The starting design is an antibody Fv modelled against the strands of a GOLD domain-containing protein from a Bacteroidales bacterium, with both VH and VL touching the target.

Target: MKKLLFYIGTLILIITLSRCMDGGSYEKYDVVLNLTSWSLPDTAKVSVPFNTSLTSLLDNSCLKNMRFEVDKYDNVTYRVYARAVYENHGEMCYDTQNYKDTTISITIEDPGKYYFYFLREGKFRKDSIVIKP

Starting design: VH: QVQLQQSGPELEKPGASVKISCKASGYTSEDDYINWVKQSHGKSLEWIGLINIEYGKTSYNQKFRGKATLTVDKSSSTAYMDLLSLTSEDSAVYFCARTTMEDLSFDYWGSGTPVTVSS VL: DIELTQSPAIMSASPGEKVTMTCSASSSGSFYHWYQQKSGTSPKRWIYDISKLTSGVPGRFSGSGSGNSYSLTISSVEAEDDATYYCQQTFFSPHTFGSGTKVEIK

Numbering is sequential along each chain; binder residues are marked VH or VL, and unmarked residues are the target's. VH Tyr33, VH Leu50 and VH Met101 gather around Tyr73, while VH Glu30 forms a salt bridge with Lys126. VH Leu104, VL Phe31 and VL Phe91 lie against Phe124. All structures are predicted, and each effect comes from comparing computed interfaces, not from measurement. Each mutant is compared with its parent, the best design so far.

VL p.Phe31Leu + VL p.Phe92Leu gives a predicted loss. In the parent, VL Phe31 rests against Leu119, Gly122 and Phe124, and VL Phe92 grazes Val32 and Arg83. The mutant cannot be placed reliably on the target, so its contacts offer no explanation.

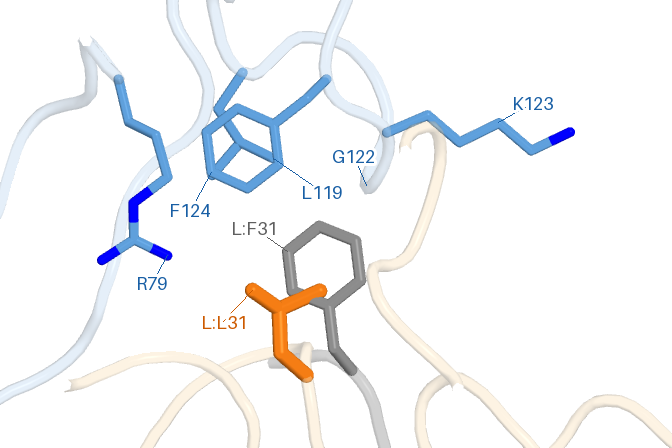
VL p.Phe31Leu near Leu119, Gly122 and Phe124, with the old side chain gray, the new one orange and target residues blue. These views use one predicted model apiece and draw its polar contacts as dashes; a bond that most other predictions lack is treated as absent in the text.

With VH p.Tyr33Asp + VH p.Leu50Pro + VH p.Leu104Thr, predicted affinity is lower. The old side chains cover Tyr73 and Phe124, and VH Tyr33 also hydrogen-bonds to Asp74 and Thr77; none of their replacements keeps a stable contact. The binder shifts, losing the VH Glu30 salt bridge and the VH Tyr55 hydrogen bond to Tyr115. Removing bulk from around the target's aromatic rings probably contributes.

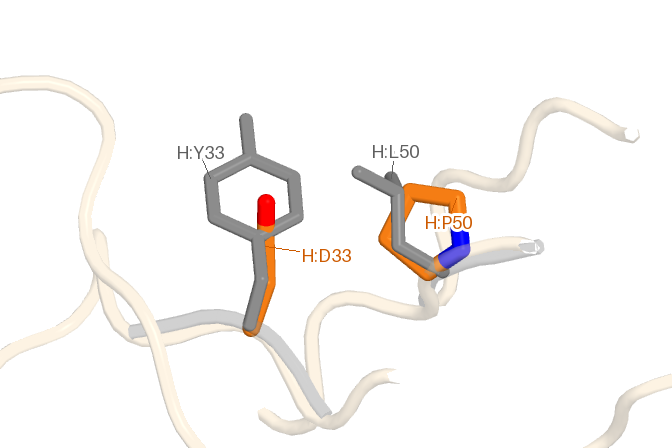
VH p.Tyr33Asp + VH p.Leu50Pro, with the old binder laid onto the new pose and no target residue near enough to draw.

VH p.Tyr33Phe + VH p.Tyr55Lys + VL p.Ser30Lys brings a predicted loss. VH Phe33 still meets Tyr73 but lacks the hydroxyl that bonds to Asp74 and Thr77. VH Lys55 likewise stays against Tyr115 without the hydrogen bond. VL Lys30 reaches Val32 and Leu119, where serine only brushes Val32, but this apparently does not make up for the missing polar contacts.

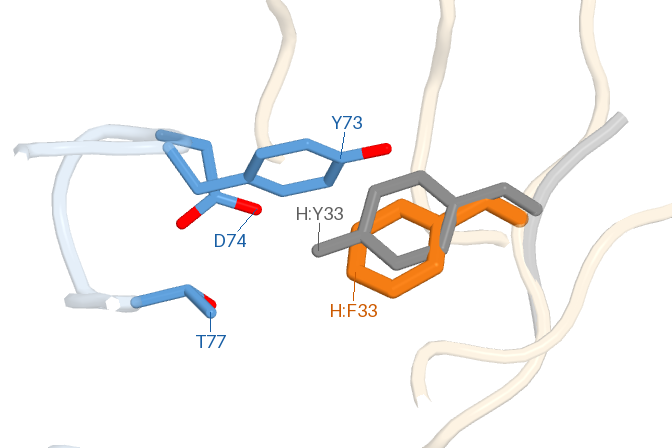
VH p.Tyr33Phe beside Tyr73, Asp74 and Thr77.

For VH p.Met101Leu + VL p.Ser28Ile + VL p.Lys52Tyr, predicted affinity is lower. The branched VH Leu101 retains Tyr73 and Tyr117 but misses Arg79, which the longer methionine reaches. VL Ile28 turns glancing contacts into packing against Tyr29 and Val31, and VL Tyr52 removes a positive charge near Lys123 without finding a partner. The lost Arg79 contact may outweigh these changes, as may the disappearance of the VH Tyr55 hydrogen bond to Tyr115.

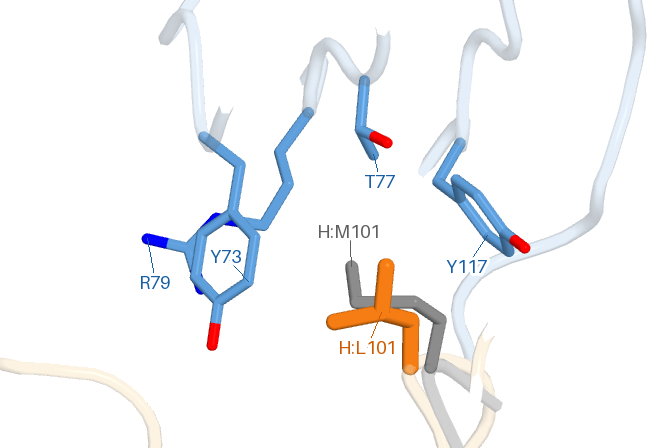
VH p.Met101Leu among Tyr73, Thr77, Arg79 and Tyr117.

VH p.Tyr55Pro + VL p.Phe91Leu leaves predicted affinity about level, and the parent stays. The binder shifts, and VH Pro55 meets Val76 in place of Tyr115. VL Leu91 preserves the phenylalanine's contacts with Val32, Tyr81 and Phe124 and its backbone hydrogen bond to Arg79, suggesting that this position does not need a ring.

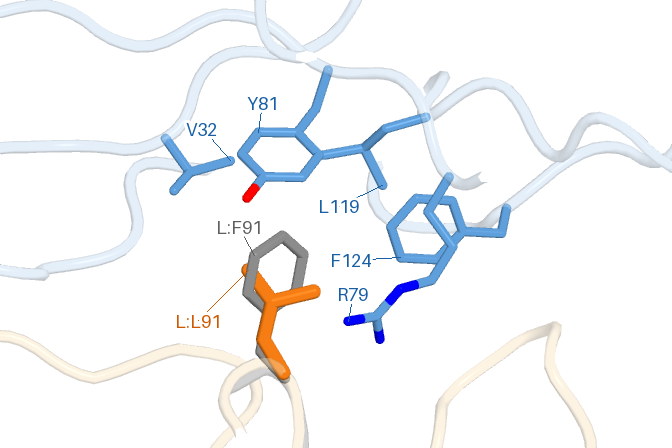
VL p.Phe91Leu with Val32, Arg79, Tyr81 and Phe124.

The mutant VH p.Lys57Phe + VL p.Phe31Leu shows a predicted loss. VH Phe57 remains against Asp74 and Asn75 but gives up Val76, while VL Leu31 keeps Phe124 but loses Leu119 and Gly122. Both mutants carrying VL Leu31 fare worse, which hints that this largely nonpolar patch prefers the broader ring, though neither isolates the swap.

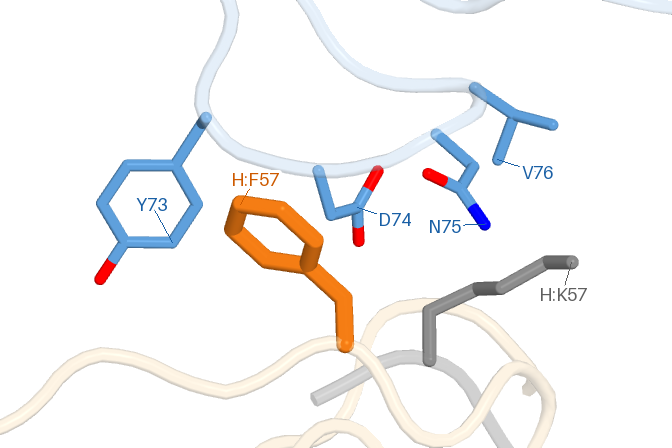
VH p.Lys57Phe alongside Tyr73, Asp74, Asn75 and Val76.

VH p.Lys57Ser + VL p.Phe92Arg produces a large predicted gain and becomes the parent. Where lysine lies along Asp74, Asn75 and Val76, the short VH Ser57 sits against Asp74 and hydrogen-bonds to it. VL Arg92 replaces a scarcely engaged ring and forms a salt bridge with Glu69, despite approaching the like-charged Arg83.

The binder also shifts: VH Asp31 settles against Tyr117, VH Tyr33 against Asp74, and VH Tyr55 hydrogen-bonds to Lys126. VL Lys52 moves clear of Lys123, and VL Phe91 leaves Phe124. Better polar pairing across the interface is a plausible cause, but neither swap can be credited alone.

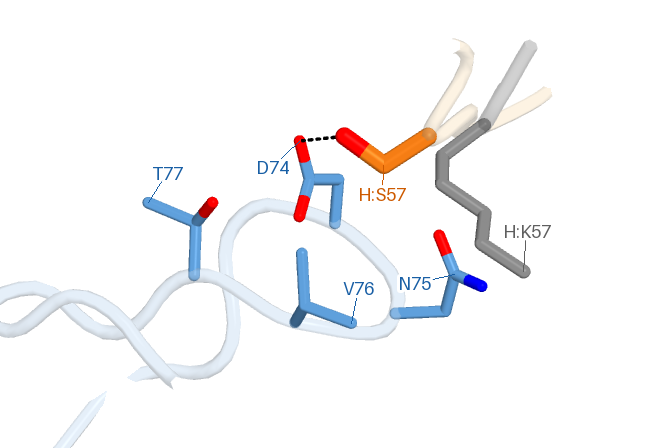
VH p.Lys57Ser next to Asp74, Asn75, Val76 and Thr77.

After VH p.Glu30Asp + VH p.Ser57Gly, predicted affinity is essentially unchanged, and neither swap is kept. The shorter VH Asp30 still pairs with Lys126, whereas VH Gly57 loses the Asp74 hydrogen bond and only skims the surface. Among other rearrangements, VH Tyr55 trades its bond to Lys126 for one to Thr77, and VH Leu104 leaves Phe124. Small size may therefore matter more at VH position 57 than the hydroxyl does.

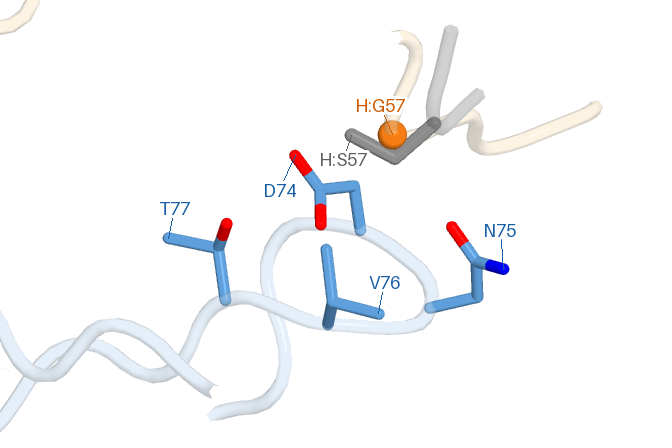
VH p.Ser57Gly facing Asp74, Asn75, Val76 and Thr77.

VH p.Ser57Tyr + VH p.Leu104Val + VL p.Arg92Tyr results in a large predicted loss. VH Tyr57 lies against Asp74 and Val76 without serine's hydrogen bond, and the shorter VH Val104 lets go of Tyr73 and Phe124. VL Tyr92 exchanges the Glu69 salt bridge for a hydrogen bond to Arg83. VH Glu102 gains a salt bridge with Lys123, but VH Asp31 no longer packs against Tyr117, and VH Tyr55 loses Tyr115 and Lys126. Bulk at VH position 57 and thinner nonpolar packing may both contribute.

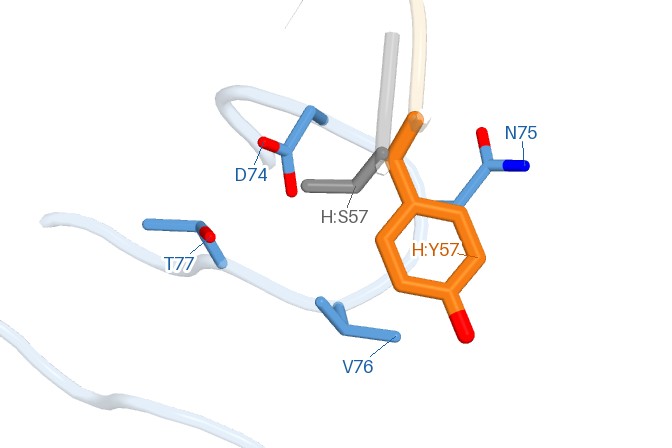
VH p.Ser57Tyr by Asp74, Asn75, Val76 and Thr77.

With VH p.Glu30Tyr + VH p.Tyr55Trp, predicted affinity is lower. VH Tyr30 touches and hydrogen-bonds to Lys126 but cannot pair with its charge. VH Trp55 retains Tyr115 without tyrosine's bond to Lys126, and a VH Thr58 backbone bond to Asn75 is lost. Given the tolerance for aspartate, VH position 30 seems to favor an acid, although the tryptophan could also be responsible.

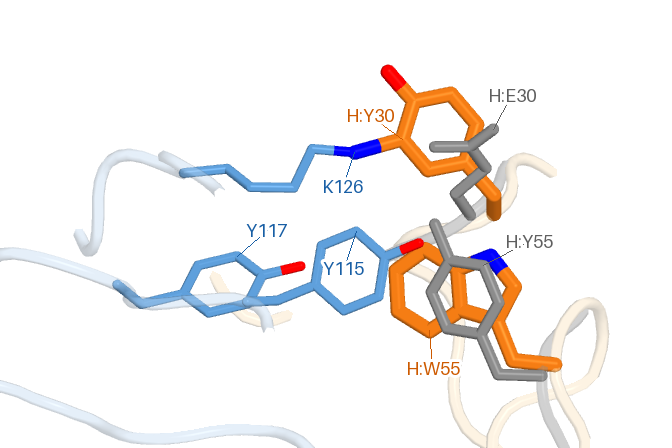
VH p.Glu30Tyr + VH p.Tyr55Trp with Tyr115, Tyr117 and Lys126.

VH p.Tyr55Lys + VL p.Phe91Leu + VL p.Arg92Ser is predicted to be roughly neutral and is not carried forward. VH Lys55 keeps Tyr115 but not the bond to Lys126. VL Leu91 holds Arg79 and Tyr81 while releasing Val32 and Arg83, and VL Ser92 gives up Glu69, merely grazing Arg79. New hydrogen bonds, from VH Ser59 to the Tyr73 backbone and from the VL Ser28 backbone to Arg83, may compensate.

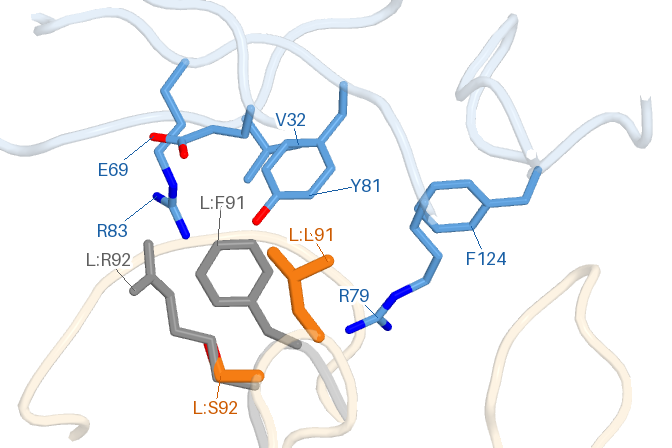
VL p.Phe91Leu + VL p.Arg92Ser near Val32, Glu69, Arg79, Tyr81 and Arg83.

VH p.Tyr33Phe + VH p.Leu50Asp + VL p.Gly29Pro makes little difference to predicted affinity, so the parent stands. VH Phe33 keeps Tyr73 but loses Asp74 and Thr77, and VL position 29 has no lasting contact before or after. VH Asp50 preserves leucine's contact with Tyr73 and adds a hydrogen bond to it, as does VL His95. These bonds may offset the missing hydroxyl and the contacts lost elsewhere with Asp74, Asn75 and Arg79.

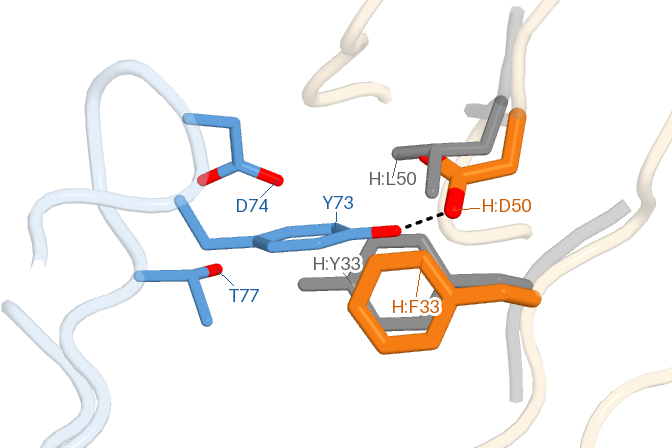
VH p.Tyr33Phe + VH p.Leu50Asp around Tyr73, Asp74 and Thr77.

For VH p.Tyr55Arg + VL p.Phe91Leu + VL p.Arg92Lys, predicted affinity is higher, and this mutant becomes the parent. VH Arg55 stays against Tyr115 and hydrogen-bonds to Thr77 instead of Lys126. VL Leu91 again retains Arg79 and Tyr81, while VL Lys92 loses the Glu69 salt bridge and only brushes Arg79 and Tyr81. The VH Ser59 and VL Ser28 bonds reappear. Because the similar mutant with VH Lys55 and VL Ser92 also has them and is neutral, arginine's bond to Thr77 is a plausible source of the gain, though VL Lys92 may contribute.

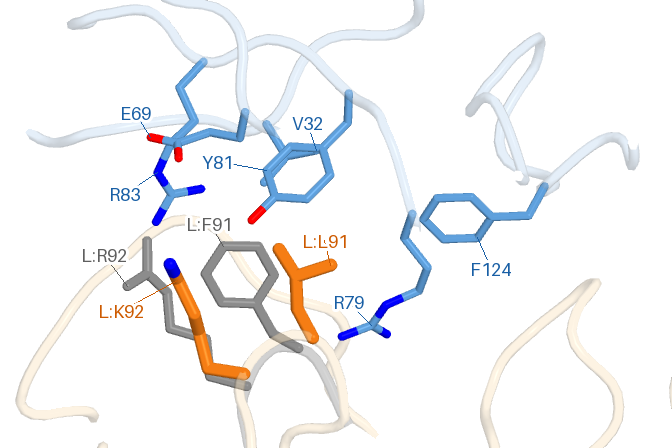
VL p.Phe91Leu + VL p.Arg92Lys beside Val32, Glu69, Arg79, Tyr81 and Arg83.

VL p.Tyr32Phe + VL p.Ser93Thr leaves predicted affinity about the same and is not kept. Neither ring at VL position 32 engages the target consistently. VL Thr93 reaches Tyr73, which serine does not, but VL Phe31 loses Leu119, and the changes may cancel.

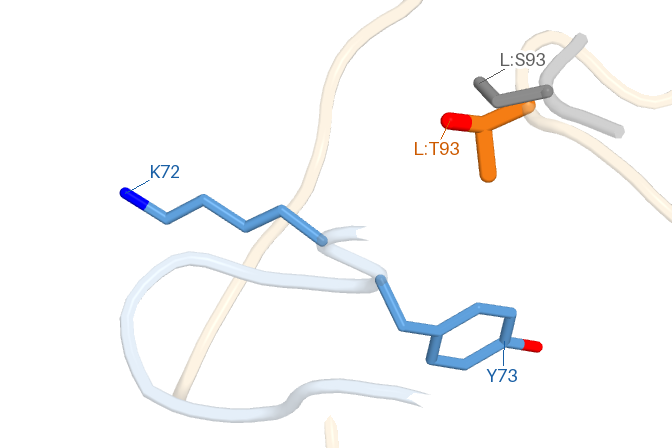
VL p.Ser93Thr near Lys72 and Tyr73.

The best design overall carries VH p.Tyr55Arg + VH p.Lys57Ser + VL p.Phe91Leu + VL p.Phe92Lys relative to the start. It shows a large predicted gain over that design, and its interface is modelled with confidence.

Final design: VH: QVQLQQSGPELEKPGASVKISCKASGYTSEDDYINWVKQSHGKSLEWIGLINIERGSTSYNQKFRGKATLTVDKSSSTAYMDLLSLTSEDSAVYFCARTTMEDLSFDYWGSGTPVTVSS VL: DIELTQSPAIMSASPGEKVTMTCSASSSGSFYHWYQQKSGTSPKRWIYDISKLTSGVPGRFSGSGSGNSYSLTISSVEAEDDATYYCQQTLKSPHTFGSGTKVEIK

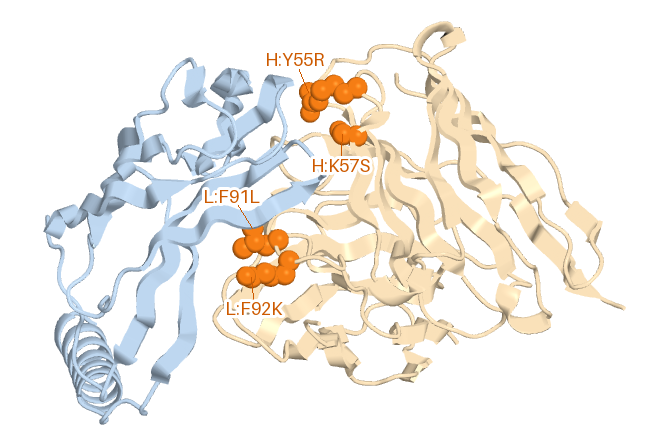
The whole final complex, with the target pale blue, the binder pale orange and side chains that differ from the start as orange spheres.

The predictions favor a binder that covers this target's aromatic residues and supplies polar partners around them, although every preference is inferred from combined swaps. VH Tyr33, VH Leu50 and VH Met101 carry the contact with Tyr73, while VH Leu104 and VL Phe31 provide nonpolar bulk at Phe124. Around these, the models prefer an acid at VH position 30 for Lys126, a small residue at VH position 57 beside Asp74, and arginine at VH position 55 to span Tyr115 and Thr77. Leucine suffices at VL position 91, whose backbone bonds to Arg79. Both predicted gains place a basic residue at VL position 92, though its salt bridge with Glu69 appears dispensable.

The predictions argue against aromatic rings at VH positions 30 and 57, smaller side chains at VL position 31 or VH position 104, and removing the VH Tyr33 hydroxyl without supplying other hydrogen bonds nearby.